An arginine sits in a short loop between two helices, with an aspartate as its next neighbour. This pair of opposite charges marks the site on our target, a DUF222 domain-containing protein from Actinomycetes. The binder is an antibody Fv, numbered sequentially along each chain.

Target: MSRSEGRPTLVRATDAAAGLKSGTWESVHALAVLAMVSRDSSVLERAHTTAAGLKPGTWESVVALARLAEAEQDLGSIA

Starting antibody: VH: QVQLQQSGAELVRPGTSVKVSCKASGYTFTVLNMEWIKQRPGQGLEWIGVISPRNGETNYNEKFRVKATLTADKSSSTAYMQLSSLTSDDSAVYFCARDSFDYWGQGTLVTVSA VL: DIVMTQAAPSVPVTPGESVSISCRSSKSLLTSNGYAELFWFLQRPGQSPQVLIYRTFLRASGVPDRFSGSGSGTAFTLRISRVEAEDVGVYYCMQSLESPRTFGSGTRLEIK

Backbone model:
């Protein structure tokens, strides 16, 4: 059945994410959301690395980092 | 360049304990959970358990709950696995791997010999 | 525990041709989101395992597109097209739906 063969939309989202720029709050936000939707720890690590370039002290960076923190808690839960 | 560097091979006697280390570099240690896997020659792979370096929470394969104790030290970016009351069945290569299993340590051979 | 079965202990292949490696689980690996939590690894001689595929069909970073995964909730296939000498090793499936995570027994890929 096509449902049992996987989820092409998830593959498309992952492929689209390849073009995200390092160091932008938009990229951090998008990668954090993708990590949670996909349950993909490698996307989480990329989100964390991307966040290293964020400018401190902007409200956009605060929102992106909060989203990243949410993804870290969600994927890091061992329950 | 992500790296998980494990401690060296151990030759130990039955009834003793051993502690294997796994030092992480090239990423932020607390972001990803650390998994531990056992491989005996010709016996395939067995999952031992997982630890969150952020808060120290663990989940063990019930088969290893008494045998293995997982810990992590944030300050040194190092995860540890202690194996207690060693028997010949514990002779194996032990791997650490970070979540997503995209990077593995090089493995630590533990040989338990009378 | 979920039992993972790789019925073939080895499969032969001629370089340049394609091969499929099968894995079955004793229980559906689908999550409530409709994704099956299934990994494929390659372990080359003397090396640590290397992830190839996660979530049944997603290629890990750096893995060539000649590796592809497919499957249902309980039956899974790794396909390797245009097999190269460096593809020799043991292929393991692993489920990550439930604790404990469990591996198949491995399938050795052999060049004829």
């Amino acid at each position: 059945m096509s449902r049992s063969e996987g989820r092409p939309t998830l593959v498309r989202a992952t492929d689209a994410a390849a073009g995200l720029k390092s160091g932008t709050w938009e990229s951090v936000h998008a990668l954090a959301v993708l990590a949670m939707v996909s349950r993909d720890s490698s996307v989480l690590e990329r989100a964390h690395t991307t966040a290293a370039g964020l400018k401190p002290g902007t409200w956009e960076s605060v929102v992106a980092l909060a989203r990243l923190a949410e993804a870290e808690q969600d994927l890091g839960s061992i329950a | 360049q992500v790296q998980l560097q494990q401690s060296g091979a151990e030759l130990v006697r039955p009834g003793t304990s051993v502690k294997v280390s796994c030092k992480a570099s090239g990423y932020t240690f607390t972001v990803l959970n650390m998994e531990w896997i056992k491989q005996r020659p010709g016996q395939g792979l067995e999952w031992i358990g997982v630890i969150s370096p952020r808060n120290g929470e663990t989940n063990y394969n019930e088969k290893f709950r008494v045998k293995a104790t997982l810990t992590a030290d944030k300050s040194s970016s190092t995860a540890y696995m202690q194996l207690s009351s060693l028997t010949s069945d514990d002779s194996a290569v032990y791997f650490c791997a970070r979540d997503s299993f995209d990077y593995w340590g090089q493995g630590t051979l533990v040989t338990v010999s009378a | 525990d979920i039992v993972m079965t790789q019925a073939a202990p080895s499969v032969p292949v001629t370089p340049g041709e394609s091969v499929s490696i099968s894995c079955r689980s004793s229980k559906s690996l689908l999550t409530s989101n409709g994704y099956a939590e299934l990994f494929w690894f390659l372990q080359r001689p003397g090396q640590s395992p290397q992830v190839l595929i996660y979530r049944t069909f997603l290629r890990a970073s750096g893995v060539p597109d000649r590796f592809s995964g497919s499957g249902s909730g309980t039956a899974f296939t790794l396909r390797i097209s245009r097999v190269e000498a460096e593809d020799v090793g043991v292929y393991y499936c692993m489920q990550s739906l439930e604790s404990p995570r469990t591996f198949g027994s491995g399938t050795r890929l052999e060049i004829k």

All structures and outcomes here are model-based predictions, untested by experiment. Each step is compared with the parent sequence, the best design so far, which changes only when a variant outranks it.

## Step 1: Arginines

What follows from changing heavy-chain Thr28 to Asn, heavy-chain Arg54 to His and light-chain Arg55 to Asn?

Result: The variant ranks worse and cannot be placed reliably. In the parent, these residues hydrogen-bond to the target's His48, Glu72 backbone and Ser38 backbone, respectively. The arginines' shorter replacements may not reach.

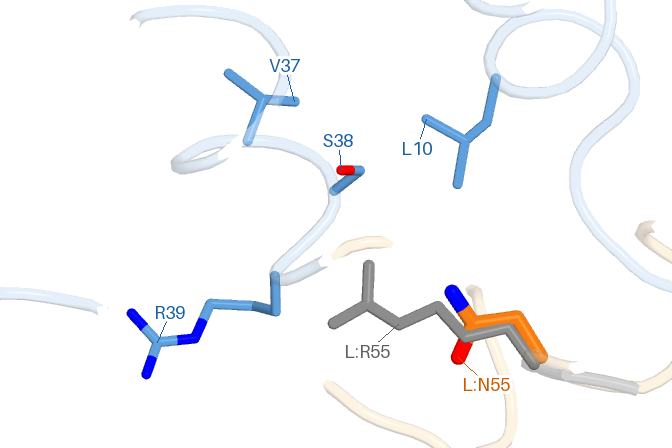
Light-chain Arg55 (old side chain, gray) to Asn (new, orange), overlaid on the parent's pose, with target Ser38 and Arg39 in blue. Throughout, dashed lines are the polar contacts of just the one model drawn; some don't hold up in repeat predictions, and the text doesn't count them.

## Step 2: The heavy-chain loops

How about heavy-chain Asn33 to Asp, Asn59 to Pro and Ser100 to Thr?

Result: Predicted affinity decreases, and the binding position becomes uncertain. Asn33 normally hydrogen-bonds to the target's Gly76 backbone, while Asn59 lies against target Ile78 and Ser100 against target Ser41 and Ser42. Aspartate lacks asparagine's hydrogen-bond donor, one possible cause.

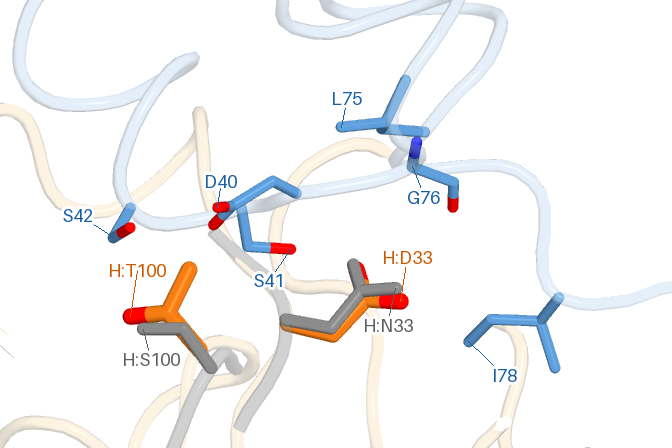
Heavy-chain Ser100 to Thr and Asn33 to Asp, overlaid on the parent's pose, with target Ser41, Ser42 and Gly76.

## Step 3: Two acids

Suppose we change heavy-chain Glu57 to Leu and Asp99 to Tyr?

Result: The rank is about the same, so the parent stays. Position 57 still only grazes target Ile78. Tyr99 gains a hydrogen bond to target Arg39, but light-chain Arg55 loses its bond to the target's Ser38 backbone. Gains and losses may cancel.

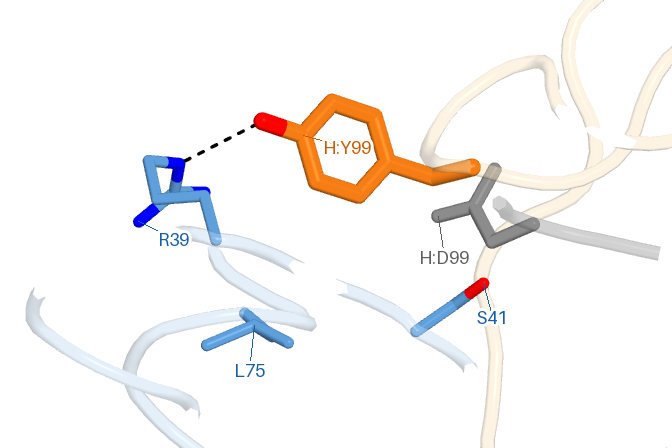
Heavy-chain Asp99 to Tyr, with target Arg39, Ser41 and Leu75.

## Step 4: Loops and framework

What do heavy-chain Asn33 to Leu, heavy-chain Glu57 to Arg and light-chain Tyr54 to Arg do?

Result: The predicted effect is negative, with no dependable pose. Leucine cannot reproduce Asn33's hydrogen bond. Framework Tyr54 rests against target Asp40 and bonds to it, and an opposite charge need not substitute for that fit.

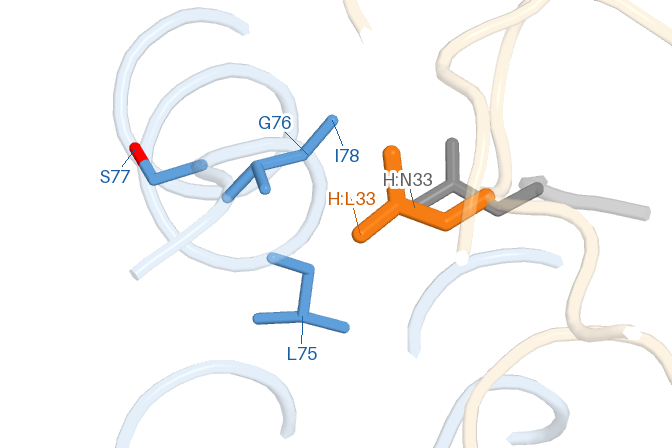
Heavy-chain Asn33 to Leu, with target Gly76 and Ile78.

## Step 5: Inside CDR-H3

What if we move an acid, with heavy-chain Ser100 to Asp and Asp102 to Ser?

Result: This design is predicted to bind worse, and its placement is unclear. The original residues face target Ser41 and Ser42. Acid at position 100 might be repelled by nearby target Asp40.

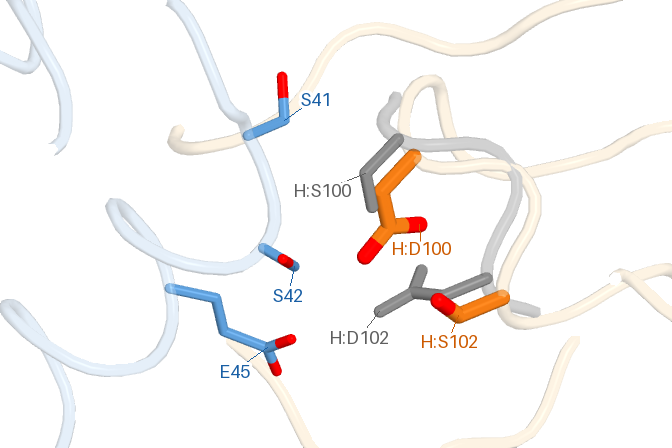
Heavy-chain Ser100 to Asp and Asp102 to Ser, with target Ser41, Ser42 and Glu45.

## Step 6: Each chain's first loop

How do heavy-chain Val31 to Glu and light-chain Tyr35 to Gly fare?

Result: They rank worse, without a settled pose. Val31 covers target Leu44 and His48, and Tyr35 covers target Leu10. Glutamate brings charge to a partly oily surface and glycine removes the ring, so either could be responsible.

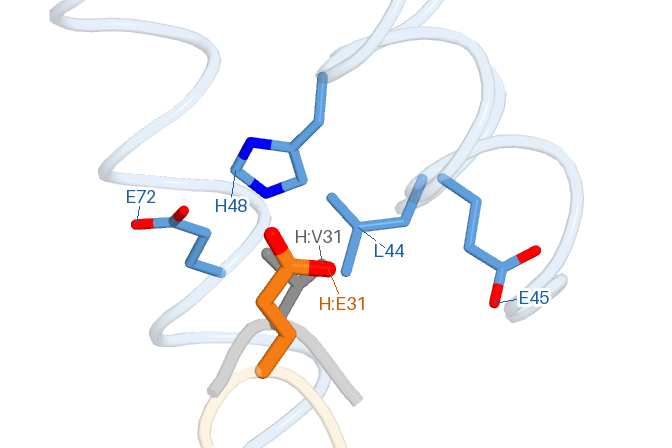
Heavy-chain Val31 to Glu, with target Leu44, Glu45 and His48.

## Step 7: CDR-L1 and CDR-L3

What about light-chain Glu37 to Asp and Ser99 to Ala?

Result: Predicted affinity increases greatly, and both mutations enter the parent sequence. Neither old residue touches the target consistently; now Asp37 brushes target Arg39 and Ala99 brushes target Ala79. Such faint contacts hardly explain the gain. Heavy-chain Thr28, Asn59 and Asp99 form new hydrogen bonds to target Glu45, Ile78 and Ser41, suggesting that the antibody settles differently.

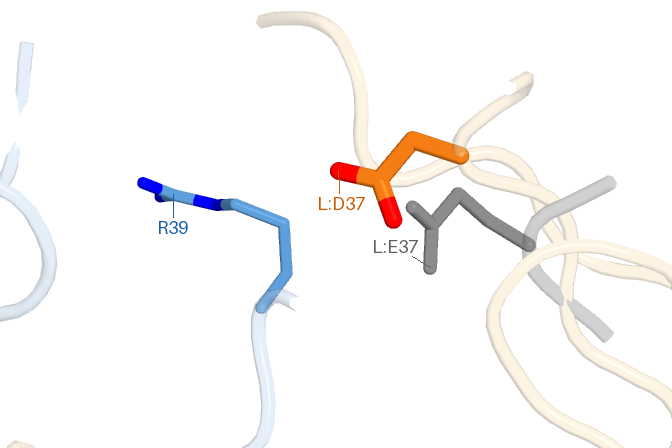
Light-chain Glu37 to Asp, with target Arg39.

## Step 8: Hydroxyls and an amide

What comes of heavy-chain Asp99 to Asn, light-chain Tyr35 to Phe and light-chain Ala99 to Ser?

Result: The variant ranks worse. Phe35 still covers target Leu10 and Val37, and Asn99 adds a bond to the target's Leu75 backbone. However, heavy-chain Ser100 loses hydrogen bonds to target Arg39 and Ser41. Undoing step 7's alanine may also matter.

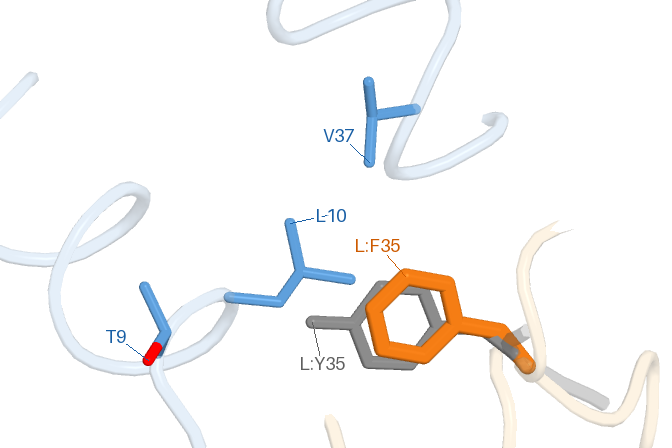
Light-chain Tyr35 to Phe, with target Leu10 and Val37.

## Step 9: Trading tyrosines

Suppose we change light-chain Tyr35 to Asp and Leu58 to Tyr?

Result: Predicted affinity decreases sharply, and no pose is convincing. Both original residues lie on the target's hydrophobic patch around Leu10. Aspartate is costly to bury, and tyrosine may be too bulky for Leu58's place beside target Val11.

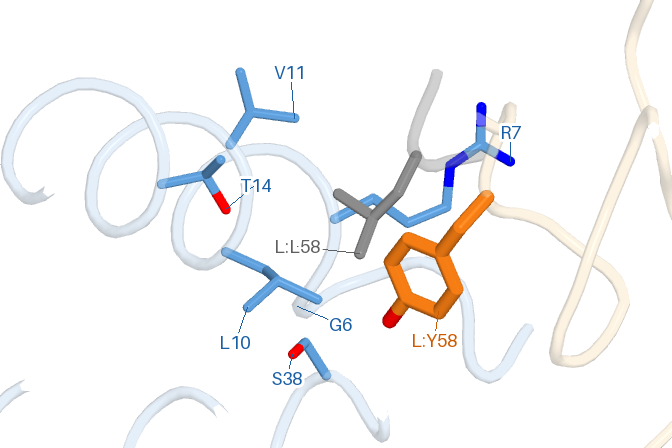
Light-chain Leu58 to Tyr, with target Leu10, Val11 and Ser38.

## Step 10: Three loops

How about heavy-chain Asn33 to Ile, light-chain Asp37 to Asn and light-chain Phe57 to Leu?

Result: The design ranks far worse and has no reliable placement. The mutations remove the donor to target Gly76, the acid near target Arg39 and the ring over target Pro8, Leu10 and Val11. Their effects cannot be separated.

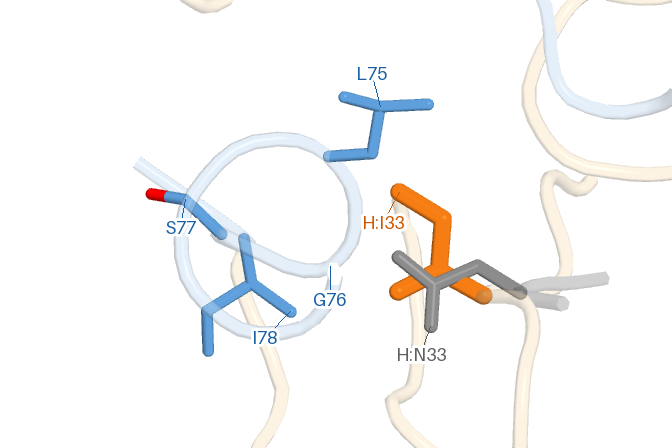
Heavy-chain Asn33 to Ile, with target Gly76 and Ile78.

## Step 11: Leucines and a threonine

What happens with heavy-chain Tyr27 to Leu, Val31 to Leu and Ser100 to Thr?

Result: The predicted effect is strongly negative. Leu27 keeps little of the tyrosine's contact with target Glu45, and Leu31 trades target Leu44 for Glu72. Thr100 loses serine's hydrogen bonds to target Arg39 and Ser41, perhaps because its methyl group crowds the loop.

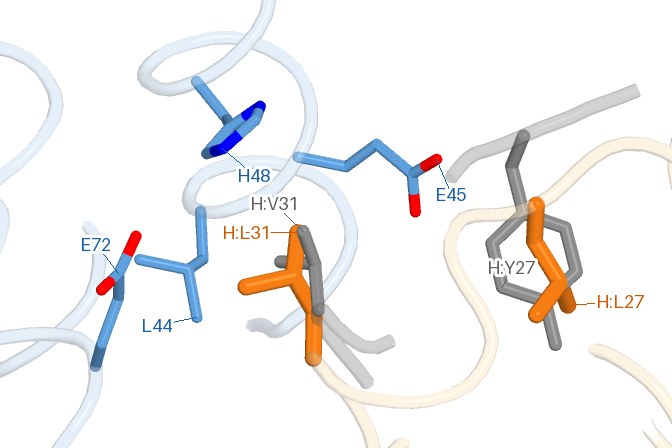
Heavy-chain Val31 to Leu and Tyr27 to Leu, with target Leu44, Glu45, His48 and Glu72.

## Step 12: Leucines and a tyrosine

And heavy-chain Val31 to Leu, heavy-chain Asp99 to Leu and light-chain Asn33 to Tyr?

Result: This design is predicted to bind better and becomes the parent sequence. Leu31 now spans target Leu44, Glu45, His48 and Glu72. Leu99 keeps the backbone bond to target Ser41 and meets target Leu75, while Tyr33 covers target Met36 and Val37, which asparagine only skims. Added hydrophobic contact plausibly helps, as may a new salt bridge from heavy-chain Arg98 to target Glu45. Leu31 also appears in step 11, so its company evidently matters.

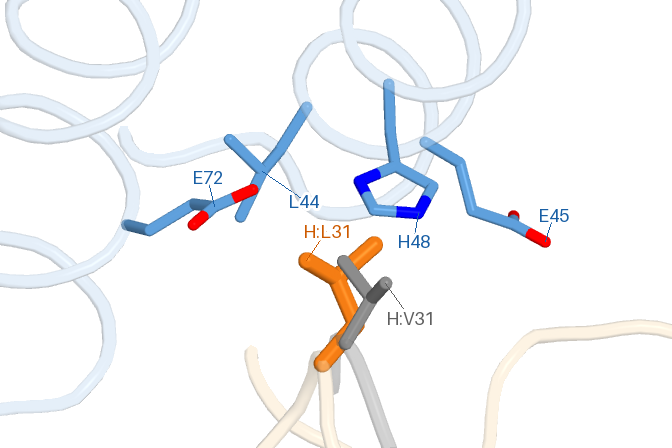
Heavy-chain Val31 to Leu, with target Leu44, Glu45, His48 and Glu72.

## Step 13: Glycines in CDR-H1

What do heavy-chain Thr28 to Gly and Leu32 to Gly do?

Result: They rank much worse. Position 28 makes only faint contact either way, but position 32 loses target Ser41, and neighbouring Leu31 leaves target Leu44 and Glu72. The glycines probably loosen the loop.

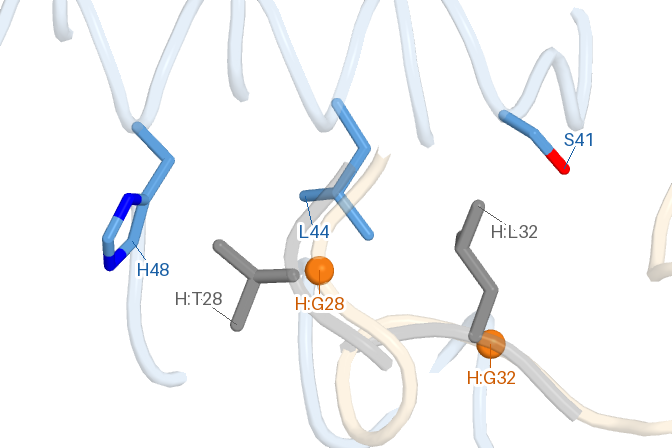
Heavy-chain Leu32 to Gly and Thr28 to Gly, with target Ser41, Leu44 and His48.

## Step 14: CDR-H1 and CDR-L2

What about heavy-chain Tyr27 to Ile, heavy-chain Asn33 to His and light-chain Leu58 to Glu?

Result: Predicted affinity decreases steeply, leaving the pose in doubt. The ring against target Glu45 is gone, and histidine may not match Asn33's bonds to the target's Gly76 and Ser77 backbone. Glu58 would put charge against oily target Leu10 and Val11.

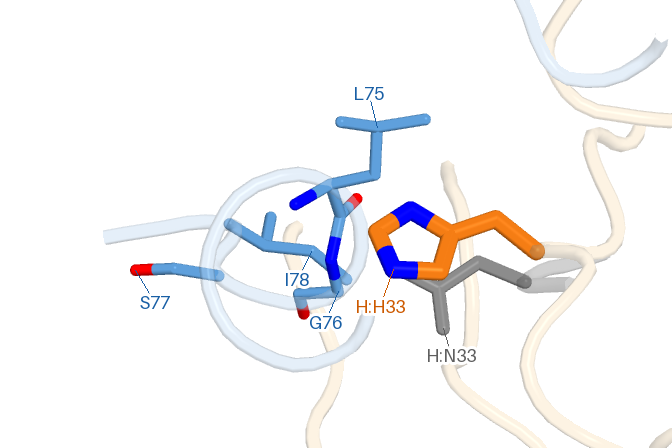
Heavy-chain Asn33 to His, with target Gly76 and Ser77.

## Step 15: Charges

What follows from heavy-chain Glu57 to Lys and light-chain Thr31 to Asp?

Result: The predicted effect is positive, and both mutations join the parent sequence. Lys57, like glutamate, only skims target Ile78. Asp31 comes within reach of target Arg39, where threonine makes no lasting contact. Light-chain Asp37 now forms a salt bridge with Arg39, and light-chain Arg101 no longer crowds it. A more negative environment probably suits this target arginine, although neither mutation is tested alone.

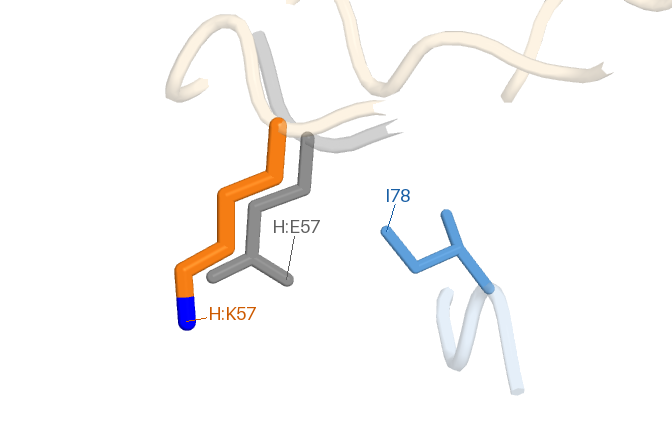
Heavy-chain Glu57 to Lys, with target Ile78.

## Step 16: Proline and isoleucine

How do heavy-chain Asn33 to Pro and Leu99 to Ile fare?

Result: The pair is predicted to bind worse. Pro33 touches target Gly76 and Ile78 but cannot donate a hydrogen bond. Ile99 loses leucine's backbone bond to target Ser41 and its close fit with target Leu75, possibly because it branches nearer the backbone.

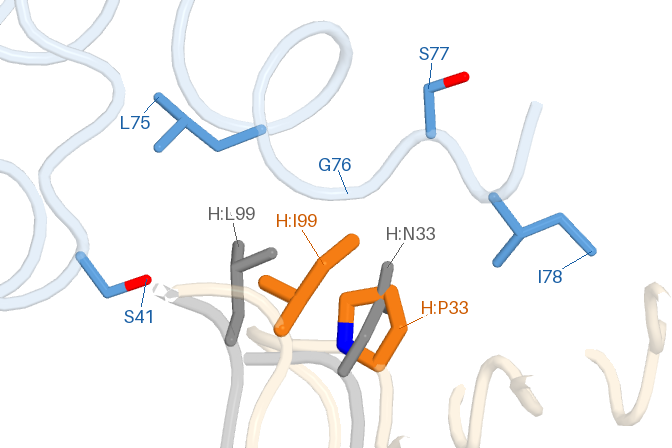
Heavy-chain Asn33 to Pro and Leu99 to Ile, with target Ser41, Leu75 and Gly76.

## Step 17: Rings and a methyl

Suppose we change heavy-chain Ser52 to Thr, light-chain Tyr33 to Phe and light-chain Tyr35 to His?

Result: The variant ranks worse. Thr52 remains peripheral near target Ile78, and Phe33 still covers target Met36 and Val37. The smaller, more polar His35 keeps target Leu10 but loses Val37, which may explain the decline.

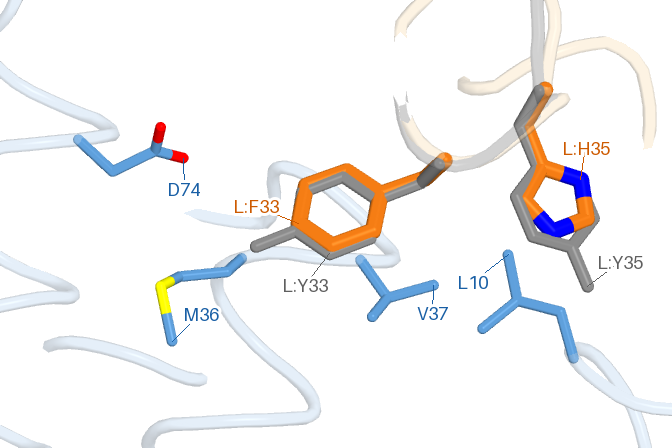
Light-chain Tyr33 to Phe and Tyr35 to His, with target Leu10, Met36 and Val37.

## Step 18: Two tyrosines

What comes of heavy-chain Asn33 to Tyr and light-chain Leu58 to Tyr?

Result: Predicted affinity decreases markedly, and the antibody finds no clear position. Large rings may not fit where Asn33 bonds to target Gly76 or where Leu58 nestles against target Leu10, Val11 and Ser38.

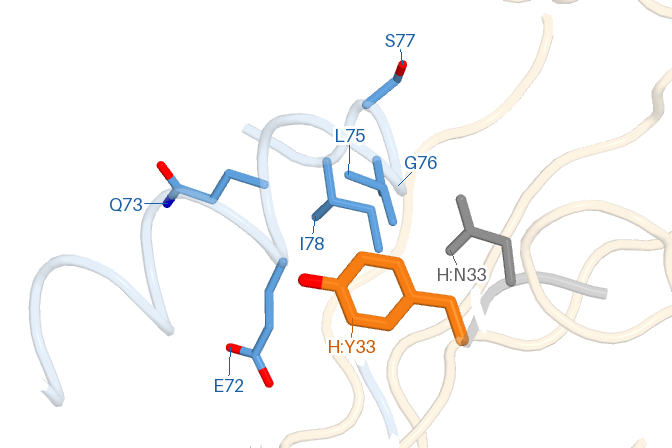
Heavy-chain Asn33 to Tyr, with target Leu75, Gly76 and Ile78.

## What the target wants

The best design combines steps 7, 12 and 15. It ranks far better than the start, with a confidently modelled interface.

Final antibody: VH: QVQLQQSGAELVRPGTSVKVSCKASGYTFTLLNMEWIKQRPGQGLEWIGVISPRNGKTNYNEKFRVKATLTADKSSSTAYMQLSSLTSDDSAVYFCARLSFDYWGQGTLVTVSA VL: DIVMTQAAPSVPVTPGESVSISCRSSKSLLDSYGYADLFWFLQRPGQSPQVLIYRTFLRASGVPDRFSGSGSGTAFTLRISRVEAEDVGVYYCMQSLEAPRTFGSGTRLEIK

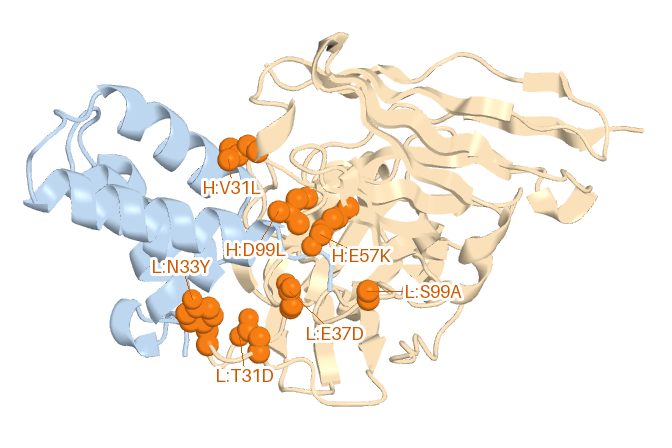
The final complex, target pale blue and antibody pale orange, with side chains that differ from the start as orange spheres.

In the light chain, the predictions favor acids at positions 31 and 37 near target Arg39, and Tyr54 against target Asp40. Aromatic residues at 33, 35 and 57, together with Leu58, cover the target's hydrophobic Leu10, Val11, Met36 and Val37.

In the heavy chain, they favor Leu31 against target Leu44, Leu99 against target Leu75, and Tyr27 and Leu32 beside target Glu45. Small polar Asn33, Asn59 and Ser100 bond to the target's backbone at Gly76, Ile78 and Ser41. Arg54 and Arg98 pair with target Glu72 and Glu45.

The predictions argue against replacing heavy-chain Asn33 or Ser100, putting glycines in CDR-H1, placing acids on the hydrophobic patches, or enlarging light-chain Leu58. Every step changes several residues, so these preferences remain inferences from combinations.